# Mutating a helical minibinder against a Bacteroidaceae lipoprotein

The starting design was a 94-residue minibinder whose three helices lay against a Bacteroidaceae lipoprotein of the rSAM/lipoprotein system.

Starting design: SSEKFEELLEKVLEVIDEMIKVVENQNDLKKMAEHLYRVLEKSEEANELMDDIPENVPLSDEQKEELKFLAKPVGTLTFISEKLLDEVEEEIAN

Target, possibly one domain of the protein: MKQSSKWLRAFNVFLSSILALLGYTSCGESSVEYGTPYAKYEIKGKVTDKENKNAVSGARVIVKALNRDLRPLSSYFTDTVYTDKEGNYIYQNEDAMSENYQVVCEDPSNTYQSDSTRIKMEPEGGEGWYQGSDSRTVDFEEDKKKP

Every structure and every verdict on binding came from computation rather than measurement.

Binder helices 1 and 3 covered a hydrophobic target helix bearing W7, F11, F14, L15 and I18. Binder N47, D51 and A71 met a target loop at S74, S75 and Y76. Elsewhere, binder E44, K72, K83 and D86 formed salt bridges with target R71, D95, E99 and R68, respectively.

## Round 1: E to I at position 66, F to Y at position 79

Applied to the starting design, E to I at position 66 and F to Y at position 79 were together predicted to be binding-neutral. Both lay in helix 3, where position 66 made no lasting target contact with either side chain. The ring at 79 stayed against target W7, M97 and E99, trading S98 for P37. Neither mutation was kept.

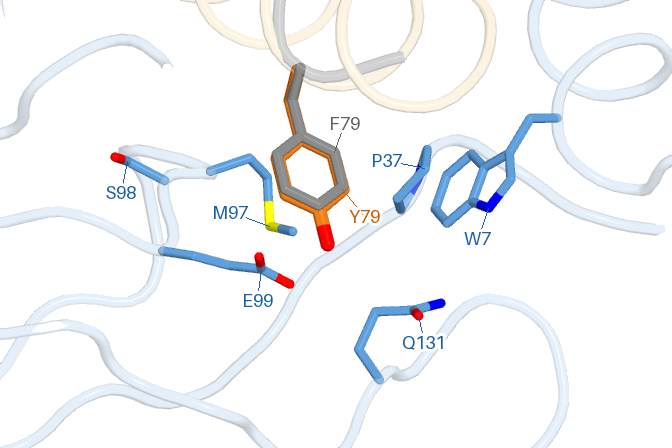
F to Y at position 79, with the old side chain gray, the new one orange, and target residues including W7, P37, M97 and E99 blue. These views use one predicted model apiece and draw its polar contacts as dashes; some don't hold up in repeat predictions, and the text doesn't count them.

## Round 2: N to F at position 47, I to L at position 80

With N to F at position 47 and I to L at position 80, predicted binding was greatly enhanced. In helix 2, N47 had touched only target S74, whereas the phenylalanine also reached target L73 and F77. In helix 3, L80 retained the isoleucine's contacts with target A10, F11, F14 and P37 and added W7.

Broader hydrophobic burial probably helped, although this round could not separate the two mutations. Both were carried forward.

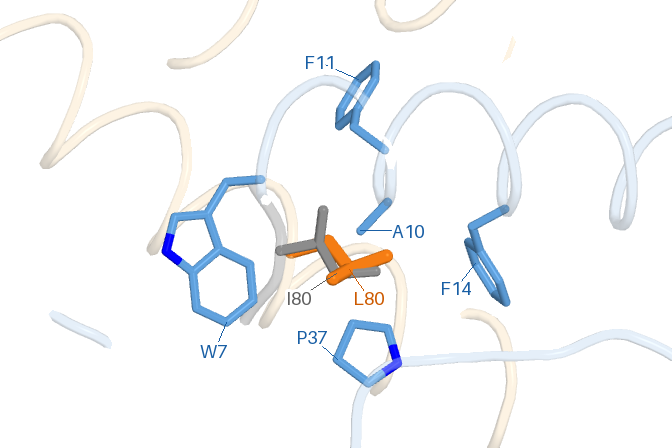
I to L at position 80, with target W7, A10, F11, F14 and P37.

## Round 3: P to T at position 54

P to T at position 54 amounted to a predicted upgrade to binding. The proline in helix 2 had only grazed target Y76. Threonine rested against that tyrosine and hydrogen-bonded to it, suggesting that a small polar side chain suited this spot. T54 joined the best design so far.

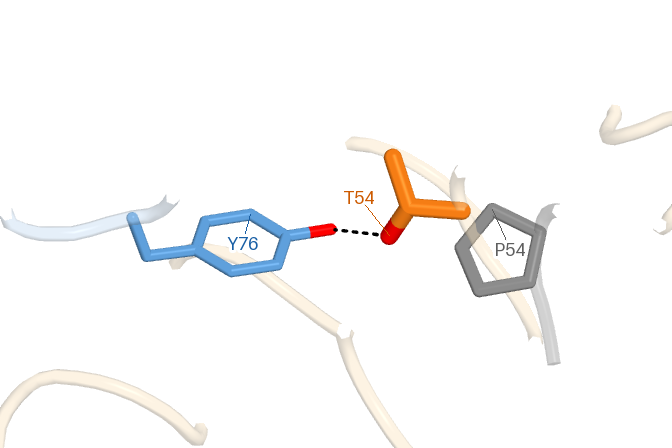
P to T at position 54, with target Y76.

## Round 4: V to S at position 22

Set against the best design so far, the variant with V to S at position 22 was a weaker predicted binder. Valine in helix 1 had leaned on target F11, while serine made no stable contact. Removing nonpolar cover from the aromatic ring was the likely cost, and valine stayed.

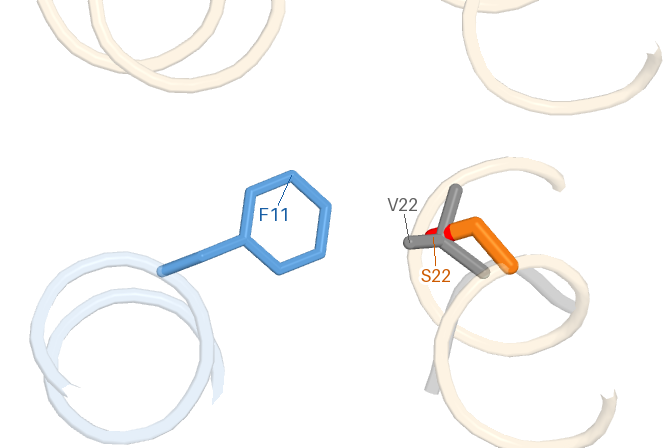
V to S at position 22, with target F11.

## Round 5: K to R at position 72

In modelled binding, the variant with K to R at position 72 was essentially unchanged. Arginine preserved the salt bridge from helix 3 to target D95, though not the lysine's packing against it. Either positive side chain seemed adequate, and lysine was retained.

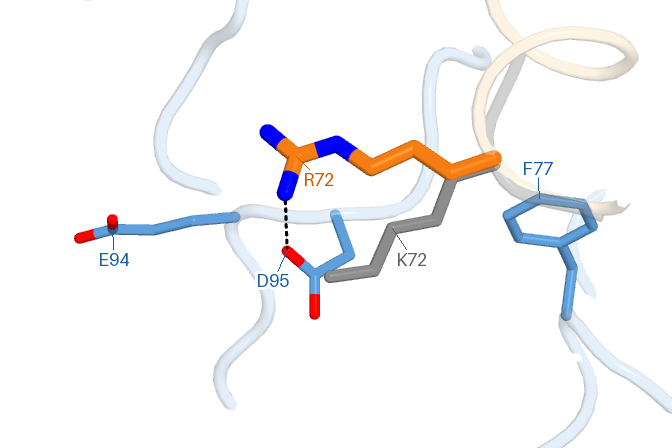
K to R at position 72, with target F77, E94 and D95.

## Round 6: F to Y at position 79

Made alone, F to Y at position 79 was expected to keep the affinity of the best design so far. The ring again held target W7 and M97, this time exchanging E99 for P37. As in round 1, the added hydroxyl brought no apparent advantage, so phenylalanine remained.

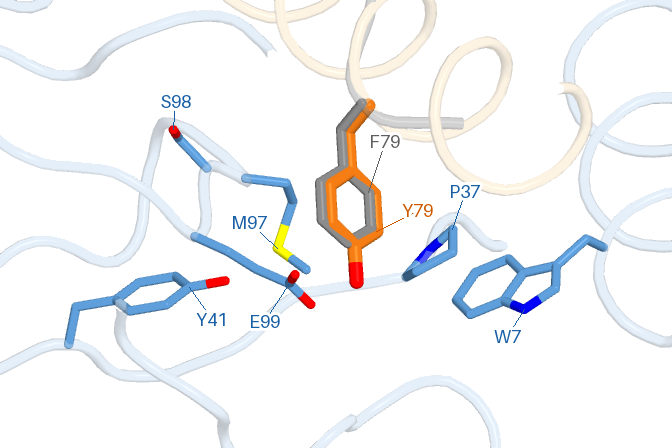
F to Y at position 79, with target residues including W7, P37, M97 and E99.

## Round 7: L to R at position 80

Applied to the best design so far, L to R at position 80 was predicted to disfavor binding. Leucine had nestled among target W7, A10, F11, F14 and P37. Arginine lay against target W129 instead, in a shifted pose that cost binder M19 and I20 their contacts with target L15. The hydrophobic site probably could not accommodate a charge, and the mutation was dropped.

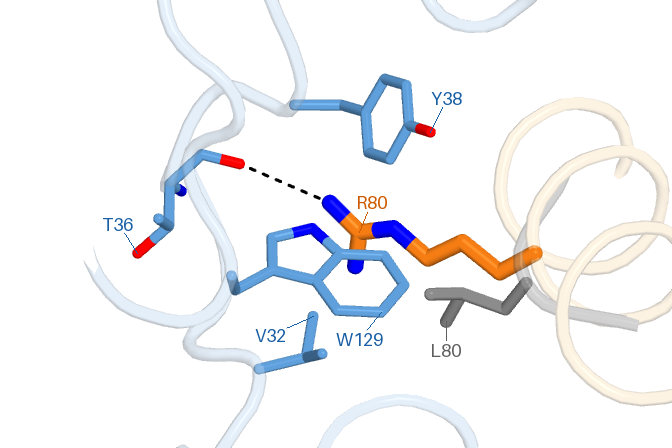
L to R at position 80, with the old binder laid onto the new pose beside target V32, T36, Y38 and W129.

## Round 8: P to L at position 73

With P to L at position 73, computed binding was enhanced. The proline had just brushed target F14, whereas leucine settled against target I18. Binder M19 also reached I18, and binder F69 met target L21.

Leucine offers more nonpolar surface and restores the backbone NH that proline lacks, so both closer packing and a more regular helix 3 may have contributed. The mutation was carried forward.

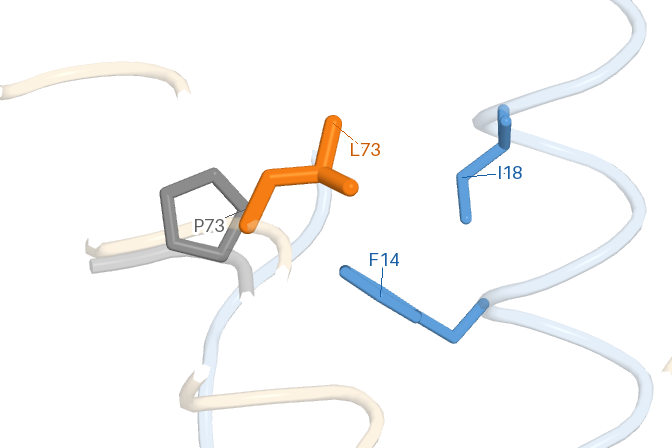
P to L at binder position 73, with target F14 and I18.

## Round 9: F to T at position 47

F to T at position 47 was a large downgrade to predicted binding. Threonine still touched target L73 and S74 but no longer reached F77. Hydrogen bonds from binder D51 to target S74 and from binder T54 to target Y76 also disappeared.

This single mutation isolated the value of F47, whose ring apparently both covered hydrophobic surface and positioned helix 2 along the target loop. Phenylalanine was kept.

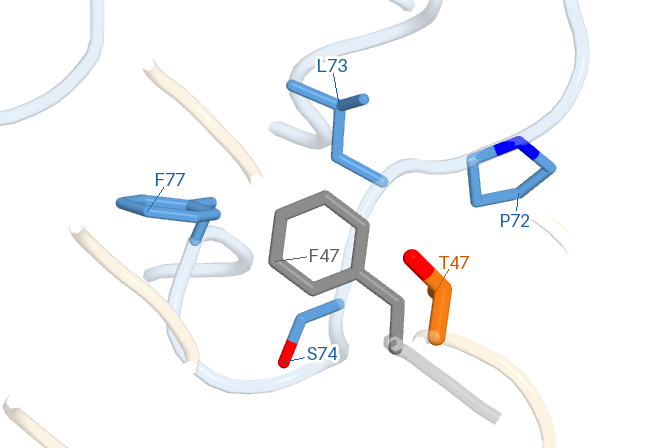
F to T at position 47, with target P72, L73, S74 and F77.

## Round 10: T to M at position 54

Compared with the best design so far, the variant with T to M at position 54 was modelled as a weaker binder. Methionine still lay against target Y76, but the hydrogen bond was gone. Since threonine had outperformed both proline and methionine, that bond was the likeliest source of its advantage. T54 stayed.

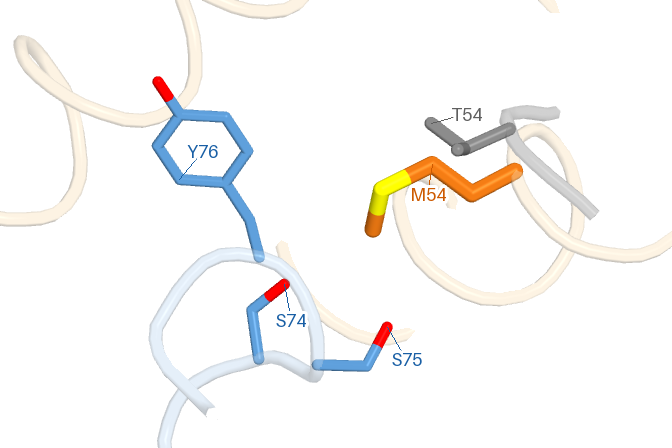
T to M at position 54, with target S74, S75 and Y76.

## Round 11: L to P at position 80, E to D at position 91

In predicted binding, the variant with L to P at position 80 and E to D at position 91 was severely impaired. Proline only skimmed target W7 and F11 in the site leucine had filled, and may also have distorted helix 3. The shorter acid at 91 lost target M1 and scarcely reached S4.

The proline was the more plausible cause, but the pairing left that unproven. Both mutations were discarded.

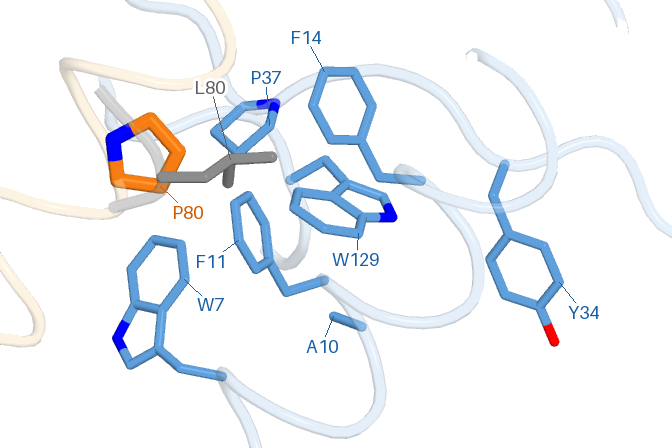
L to P at position 80, with target residues including W7, A10, F11, F14 and P37.

## Round 12: A to G at position 71, E to K at position 89

The variant with A to G at position 71 and E to K at position 89 was expected to lose a great deal of affinity. Glycine gave up the alanine's contact with target Y76 and may have loosened helix 3. Lysine replaced a salt bridge to target R68 with a like charge close to it. Either change could have hurt, and neither was kept.

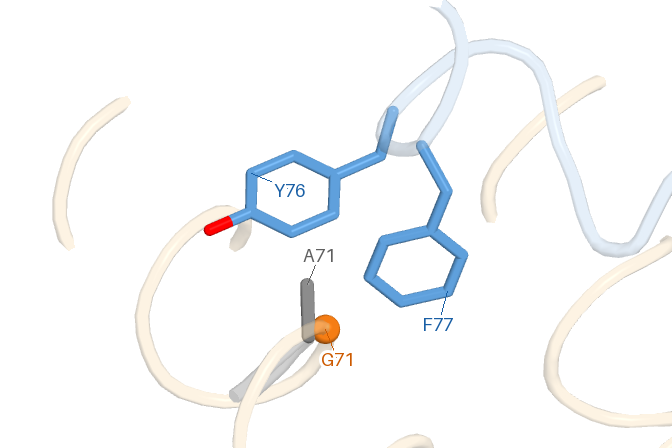
A to G at position 71, with target Y76 and F77.

## Round 13: M to W at position 19, L to F at position 29

Applied together, M to W at position 19 and L to F at position 29 were predicted to disfavor binding. Tryptophan in helix 1 met the same target residues as methionine: F11, L15 and I18. Phenylalanine in helix 2 lost the leucine's contact with target M1, and binder L77 parted from target F14. The extra bulk may have disturbed the fit, though neither mutation could be singled out. Both were set aside.

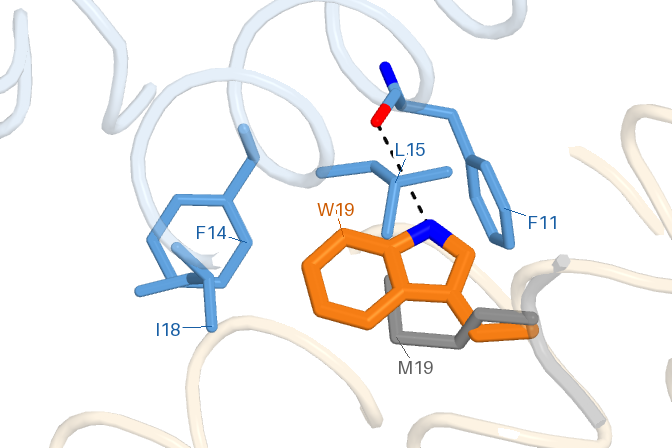
M to W at position 19, with target F11, F14, L15 and I18.

## Round 14: T to M at position 76

With T to M at position 76, predicted binding was preserved. From helix 3, both side chains touched target F14, T36 and M97, so the longer one found no new partner. Threonine was retained.

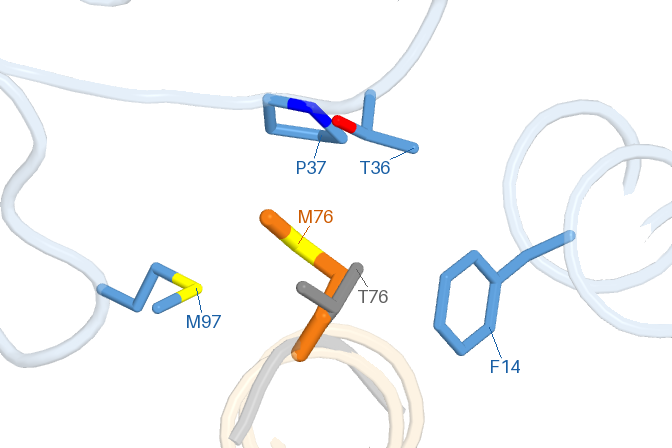
T to M at binder position 76, with target F14, T36, P37 and M97.

## Round 15: Q to G at position 26

Q to G at position 26 was a neutral mutation for computed binding. This binder loop residue lost its backbone hydrogen bond to target M1 and kept only a glancing contact, suggesting that the bond contributed little. Glutamine stayed.

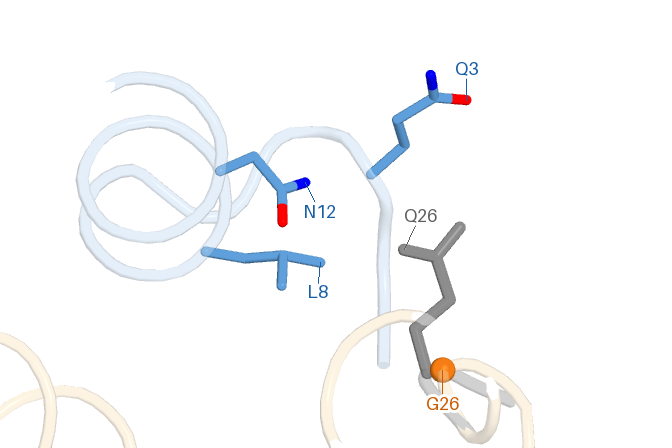
Q to G at position 26, with target Q3, L8 and N12.

## The resulting design

The best design overall came from round 8 and was predicted to bind far better than the start, with a confidently modelled interface. It carried N to F at position 47, P to T at position 54, P to L at position 73 and I to L at position 80.

Final design: SSEKFEELLEKVLEVIDEMIKVVENQNDLKKMAEHLYRVLEKSEEAFELMDDITENVPLSDEQKEELKFLAKLVGTLTFLSEKLLDEVEEEIAN

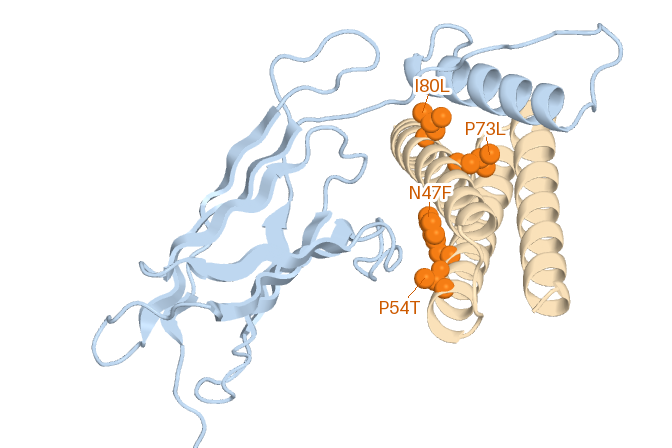
The whole final complex, with the target pale blue, the binder pale orange and the side chains that differ from the start as orange spheres.

## What this target wants from a binder

Along the target's hydrophobic helix, the predictions favored nonpolar side chains of moderate size: leucine at binder positions 73 and 80 and valine at 22, supported by M19 and L84. Along the target loop from L73 to F77, they favored an aromatic ring at binder position 47 and a hydrogen-bonding threonine at 54. The best design also kept acidic residues facing target R68 and R71 and basic ones facing D95 and E99. Binder positions 26, 72, 76 and 79 tolerated the substitutions tried.

The predictions argued against arginine at 80, small polar residues at 22 or 47, and losing the hydrogen bond at 54. Proline at 80, glycine at 71, lysine at 89 and bulkier residues at 19 and 29 also looked unfavorable, although each was seen only alongside another mutation.